The target is the tail completion protein gp17 from Bacillaceae: MKHIMTAIYQVIDNAHSYKTYQGRASQNGAFPYVVYKLFPVDPTESGRDDYTLEISCWDKGEGTSHGTVVEIAEQVRQSLLDFRLLDEHNLIVATRPSVGYVPDPDELIKRYDVTTTLLTYRR

The starting binder is a nanobody (VHH): QVQLVESGGGLVQAGDSLRLACAASGIILYFYLTGWFRQAPGKEREYIARIGYMDRNIYYADSVKGRYTISRDNAKNTAYLQMNSLKPEDTANYYCAAGKFNKSGMREEDYQYWGQGTQVTVSS

Predicted starting complex, target first:
Amino acid sequence: MKHIMTAIYQVIDNAHSYKTYQGRASQNGAFPYVVYKLFPVDPTESGRDDYTLEISCWDKGEGTSHGTVVEIAEQVRQSLLDFRLLDEHNLIVATRPSVGYVPDPDELIKRYDVTTTLLTYRR
Amino acid sequence: QVQLVESGGGLVQAGDSLRLACAASGIILYFYLTGWFRQAPGKEREYIARIGYMDRNIYYADSVKGRYTISRDNAKNTAYLQMNSLKPEDTANYYCAAGKFNKSGMREEDYQYWGQGTQVTVSS
Repeated sequence: MKHIMTAIYQVIDNAHSYKTYQGRASQNGAFPYVVYKLFPVDPTESGRDDYTLEISCWDKGEGTSHGTVVEIAEQVRQSLLDFRLLDEHNLIVATRPSVGYVPDPDELIKRYDVTTTLLTYRR
Repeated sequence: QVQLVESGGGLVQAGDSLRLACAASGIILYFYLTGWFRQAPGKEREYIARIGYMDRNIYYADSVKGRYTISRDNAKNTAYLQMNSLKPEDTANYYCAAGKFNKSGMREEDYQYWGQGTQVTVSS
């Protein structure tokens, strides 16, 4: 878990020019920013460890309607296309990511989510 | 703390081959744009080669194309520059750099992390 979190932070943070947070943004964090969360998926019969990766891209303000947050989400989506990480102990692959607009009661808040499943195979 | 450390430089003769290595710590090079630059005495630093995110999109400057090969060994978190058919004009301090993947990789400003360099001297 800890090693996959470190790798995923670098993947996401490298994809865009803004701040990347694990779990939640700091209260003083400036828009735009990206937050990611990993959730274990209950085991199936495969013995493979699966994780849902949810990545929320946030922006605020009238001057940047949806253009900036959409660009961030696209950059993050591209970083996950055909993603494959092979190290000494694990193979990690991502399923094809999906991107979706998430409406907010505050019309100034712009949010797009990028979602994938990380499939972790022990070697 | 991110560190890039070049090695493998030295004195060689024209026509020789040499392999430079760039060992990284604090980042996983596989996720970064990785480039090689060089600076000859009295000249500006020049772009040589770059390899992208997940080993994608490898490009070379015209001056070294066909003679140099960039690669990475992700298990060792190390990038390499294989230099063949070396000429005295290849004499320079060689630098490894890493940057965010969505850049062309041909300009110094595309890279956020730099090594201190390794000297290659090619005698005739």

The site combines the target's helical residues A7, Q10, V11, D13, N14, A15, Q75 and S79, loop residues H16, S17 and L81 to F83, and strand residues R84 and L85. Numbering is sequential along each chain, with no antibody scheme. Mutations are always in the binder and are made on the running best. All structures and outcomes here are computed predictions, untested by experiment.

## Variant 1

G26 in CDR1 grazes target Q10, while Y53 in CDR2 rests against target S79 and hydrogen-bonds to its backbone. Is a colleague right to think that G26->D with Y53->R weakens binding?

Yes, predicted binding is far poorer, and the model cannot place the binder reliably. Losing the tyrosine ring or the glycine's flexibility could be responsible. Both mutations are dropped.

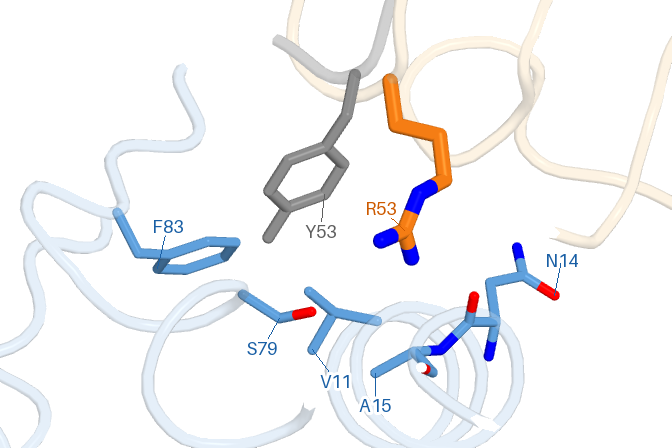
Y53->R near target V11, S79 and F83, with the old side chain gray, the new one orange and target residues blue. Here and below, any dashes link polar atoms that lie close in one sampled model; a bond that most other predictions lack is treated as absent in the text.

## Variant 2

K100 in CDR3 lies against target N14 and hydrogen-bonds to the backbones of D13 and H16. Does K100->F make binding tighter, looser or the same?

Looser, by prediction, so lysine stays. No dependable binding arrangement emerges, probably because phenylalanine's side chain cannot donate hydrogen bonds to this polar patch.

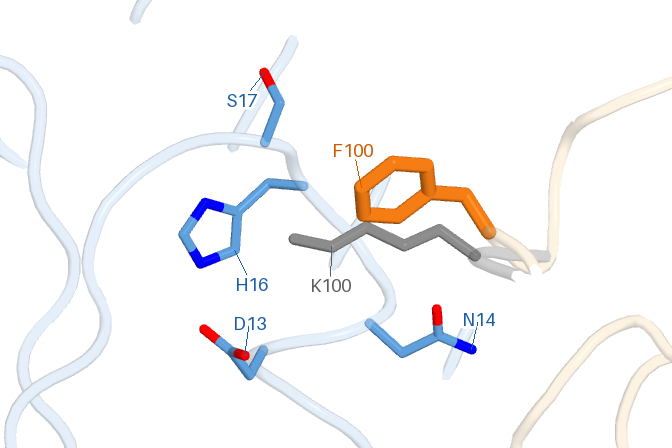
K100->F near target D13, N14 and H16.

## Variant 3

In CDR3, F101 touches target N14, A15 and S79, and its backbone hydrogen-bonds to N14. N102 only brushes target A15 and Q75. Would you keep F101->Q with N102->H?

Keep the pair, since predicted binding improves. Q101 loses S79 but hydrogen-bonds to the N14 backbone through both its main chain and side chain. H102 settles against A15 and Q75 and bonds to the A15 backbone. The added polar contacts may help, though neither mutation can be credited alone.

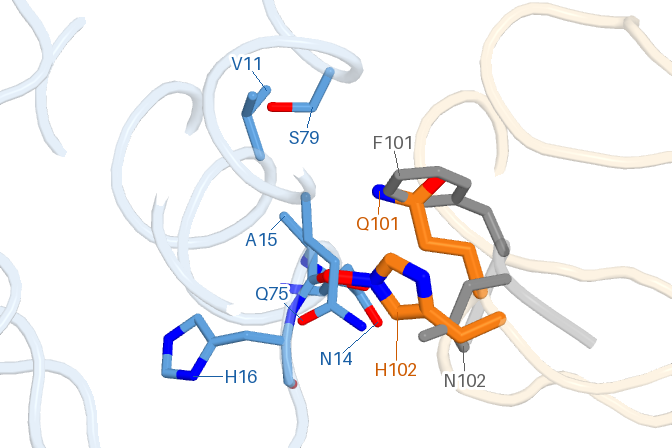
F101->Q and N102->H near target N14, A15, Q75 and S79.

## Variant 4

R56 in CDR2 hydrogen-bonds to the backbone of target L81. K100 now forms a salt bridge with target D13, bonds to its backbone and touches N14. Following R56->I and K100->Y, how does the binder compare with the running best?

It is predicted to bind far worse, with no convincing placement, and is discarded. The pair removes two positive, hydrogen-bonding side chains, and either loss could matter.

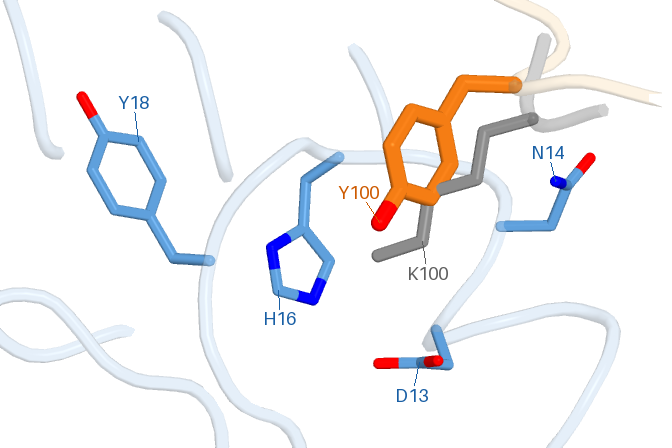
K100->Y near target D13, N14 and H16.

## Variant 5

F31 in CDR1 sits against a hydrophobic patch formed by target A7, V11, F83 and L85. Does F31->L weaken or strengthen the grip?

It strengthens the modelled grip and is carried forward. L31 retains A7, V11 and F83, with a backbone hydrogen bond to N14, while binder I28 picks up L85. Binder H102 shifts from A15 and Q75 toward H16. A smaller hydrophobic side chain may let the loop seat more comfortably.

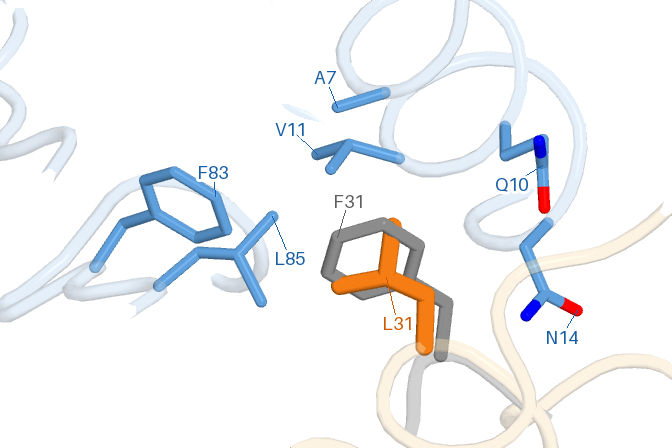
F31->L near target A7, V11, F83 and L85.

## Variant 6

M54 in CDR2 leans on target F83, while H102 touches target H16 and S17 and hydrogen-bonds to S17. Is it true that M54->Y with H102->S binds more poorly?

Yes, much more poorly in the prediction, which finds no trustworthy fit. Tyrosine may be too bulky beside F83, or serine too short to replace histidine. Neither is retained.

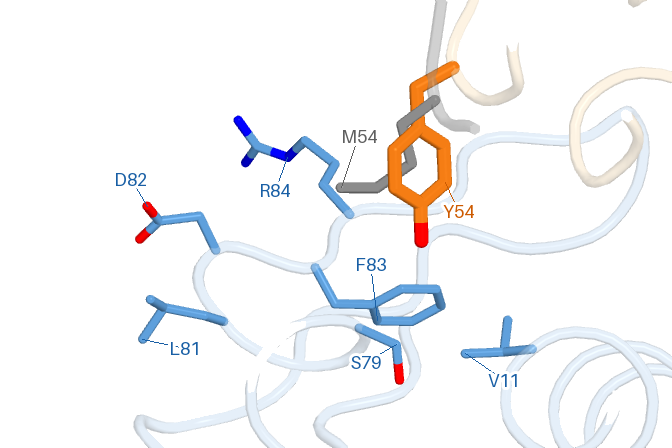
M54->Y near target S79, D82 and F83.

## Variant 7

G99 in CDR3 makes no lasting contact with the target. What is your verdict on G99->P?

Predicted binding is far looser and the binder's position becomes uncertain, so glycine stays. Contacts do not explain this, but proline restricts the backbone and could distort the loop carrying binder residues 100 to 102.

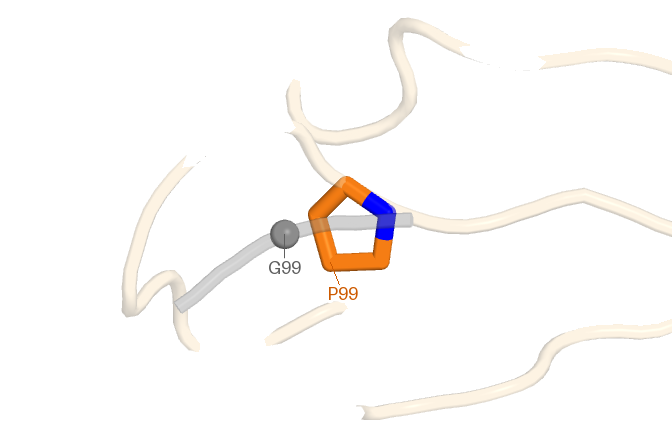
G99->P, with no target residue close enough to be drawn.

## Variant 8

I27 in CDR1 skims target Q10. Q101 touches target N14 and A15 and shares a main-chain hydrogen bond with N14. Would you keep or drop I27->T with Q101->Y?

Drop them, as predicted binding suffers. T27 hydrogen-bonds to Q10, and Y101 adds contact with S79 and a bond to the V11 backbone, but binder I28 loses its packing against Q10 and L85. That loss may outweigh the gains, though the contacts do not settle the cause.

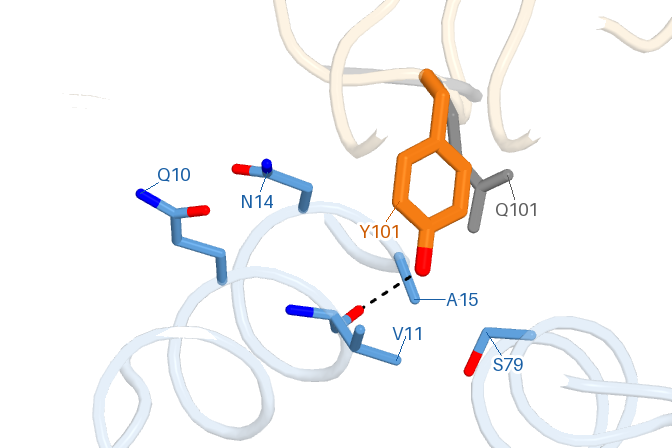
Q101->Y near target V11, N14, A15 and S79.

## Variant 9

M54 contacts target F83, and R56 now only grazes target L81 and D82. How does the binder fare after M54->L and R56->M?

It is expected to bind worse than the running best, which stands. L54 still meets F83, but M56 has no persistent partner, and binder Q101 loses its main-chain bond with target N14. A change in CDR2 may thus disturb the fit of CDR3.

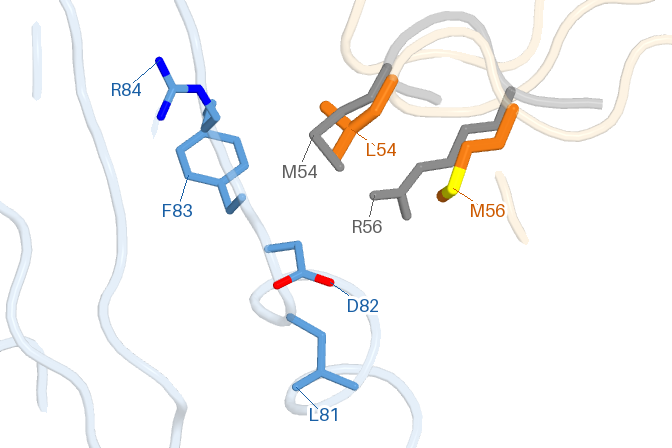
M54->L and R56->M near target L81, D82 and F83.

## Variant 10

Y53 lies against target S79 and F83 and hydrogen-bonds to the S79 backbone. Would Y53->W strengthen or weaken the hold?

It greatly weakens the predicted hold and is rejected. W53 touches S79 but loses both the hydrogen bond and F83. The spot seems to suit tyrosine's size and hydroxyl, so aromatic character alone is not enough.

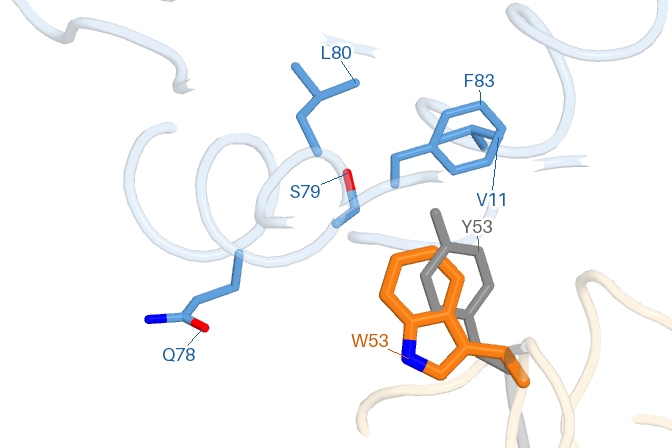
Y53->W near target V11, S79 and F83.

## Variant 11

Y32 in CDR1 rests on target Q10 and N14. A colleague suspects that Y32->W binds more poorly. Do you agree?

No, it is predicted to bind more strongly and becomes the running best. W32 stays against N14 and hydrogen-bonds to Q10, plausibly through its ring NH, which may explain the gain. Elsewhere, binder H102 regains target A15, while K100 loses a bond to the target H16 backbone.

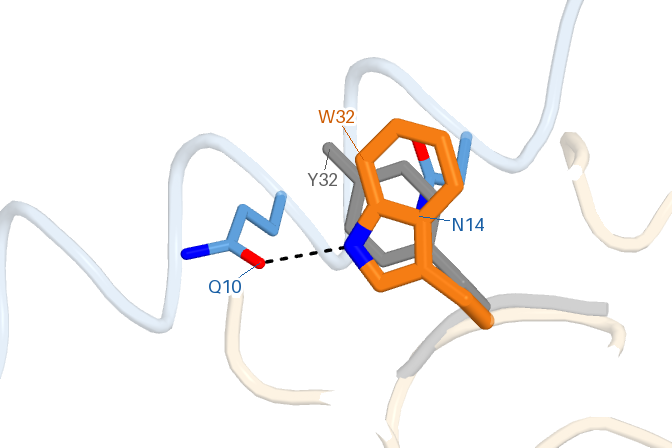
Y32->W near target Q10 and N14.

## Variant 12

K100 touches target D13 and N14 and forms a salt bridge with D13. Is binding tighter, looser or unchanged with K100->S?

The model says looser, so lysine remains. S100 loses D13 and scarcely reaches N14. Together with the aromatic replacements, this suggests that the position needs both reach and positive charge.

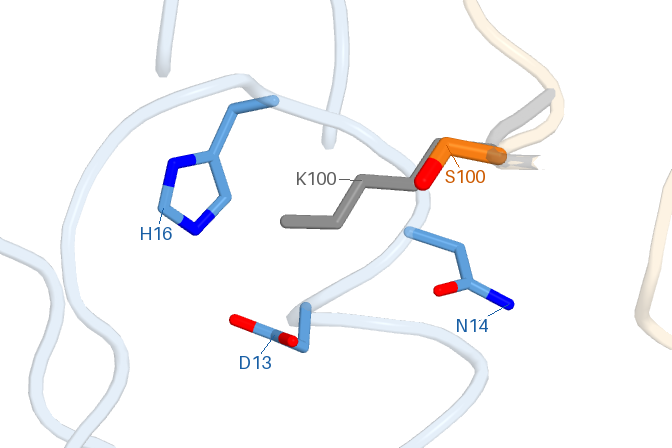
K100->S near target D13, N14 and H16.

## Variant 13

Y30 in CDR1 lies against target L85 and hydrogen-bonds to the R84 backbone. Is Y30->W worth keeping?

Either would do, since predicted binding is about the same, and tyrosine stays. W30 preserves both interactions, and binder N74 gains a bond to the backbone of target L86. This strand seems to accept either hydrogen-bonding ring.

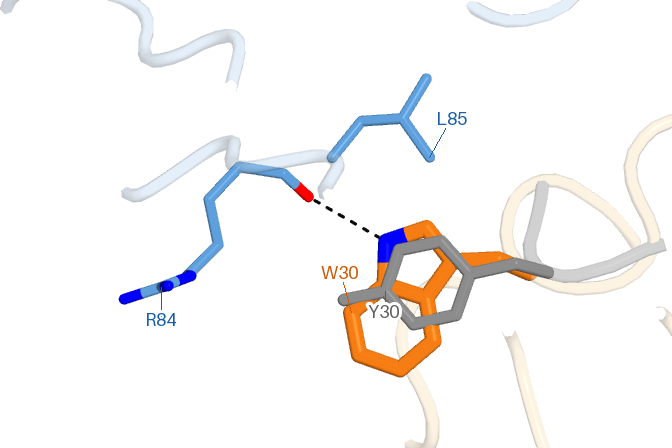
Y30->W near target R84 and L85.

## Variant 14

Q101 contacts target N14 and A15, with a main-chain hydrogen bond to N14. Following Q101->F, which restores the starting residue, how does binding compare?

Predicted binding is better, and the mutation is kept. F101 preserves those contacts and adds V11 and S79. Binder H102 gains a main-chain bond with N14, although L31 loses target F83. The ring probably fills this space better than glutamine, hinting that variant 3 owed its gain to histidine.

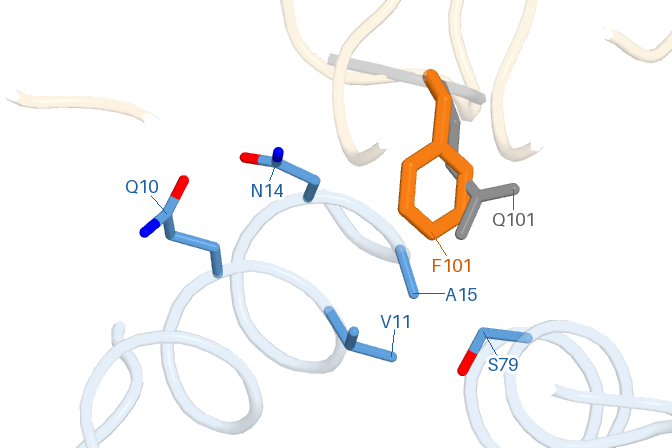
Q101->F near target V11, N14, A15 and S79.

## Variant 15

I27 brushes target Q10, and R56 hydrogen-bonds to the backbone of target L81. Does I27->V with R56->D weaken or strengthen the grip?

It weakens the computed grip, and both are dropped. V27 still brushes Q10, whereas D56 finds no stable contact. Aspartate cannot replace arginine as a hydrogen-bond donor and may be repelled by target D82, making it the likelier cause, though it is not tested alone.

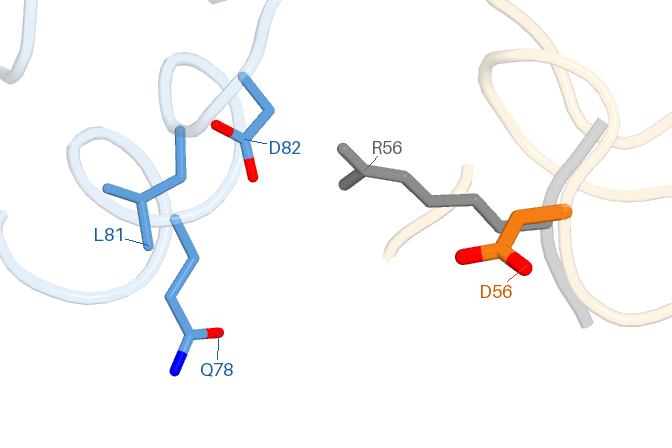
R56->D near target Q78, L81 and D82.

## What the target wants

The best design is variant 14, which differs from the start by F31->L, Y32->W and N102->H. It has a confidently modelled interface and is predicted to bind far better than the starting nanobody.

Its sequence is: QVQLVESGGGLVQAGDSLRLACAASGIILYLWLTGWFRQAPGKEREYIARIGYMDRNIYYADSVKGRYTISRDNAKNTAYLQMNSLKPEDTANYYCAAGKFHKSGMREEDYQYWGQGTQVTVSS

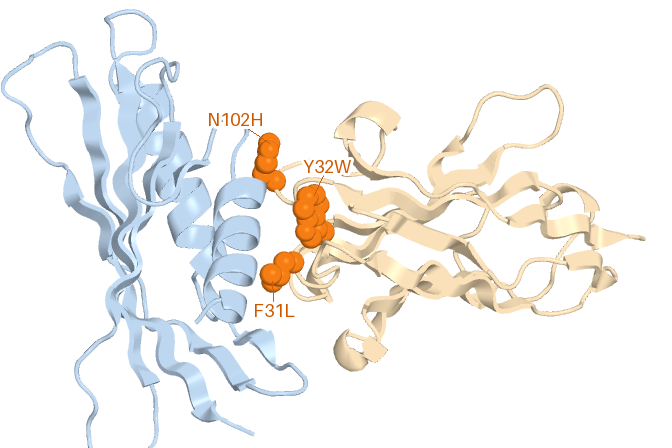
The final complex, with the target pale blue, the binder pale orange and side chains that differ from the start as orange spheres.

The predictions favor a binder that surrounds target N14 and covers the nearby hydrophobic surface. In CDR1, I28 and a compact L31 cover target A7, Q10 and V11, W32 hydrogen-bonds to Q10, and either tyrosine or tryptophan at 30 meets L85. In CDR2, they favor Y53 for its bond to the target S79 backbone. M54 against target F83 and R56 reaching the L81 backbone look worth preserving, although both are changed only in pairs. In CDR3, they favor a long, positive K100 for target D13 and a nonpolar ring at 101 between V11, A15 and S79, with H102 bonding along N14, H16 and S17.

The changes to avoid, by prediction, are proline at binder position 99, tryptophan at 53, short or aromatic residues at 100 and, less certainly, giving up arginine at 56.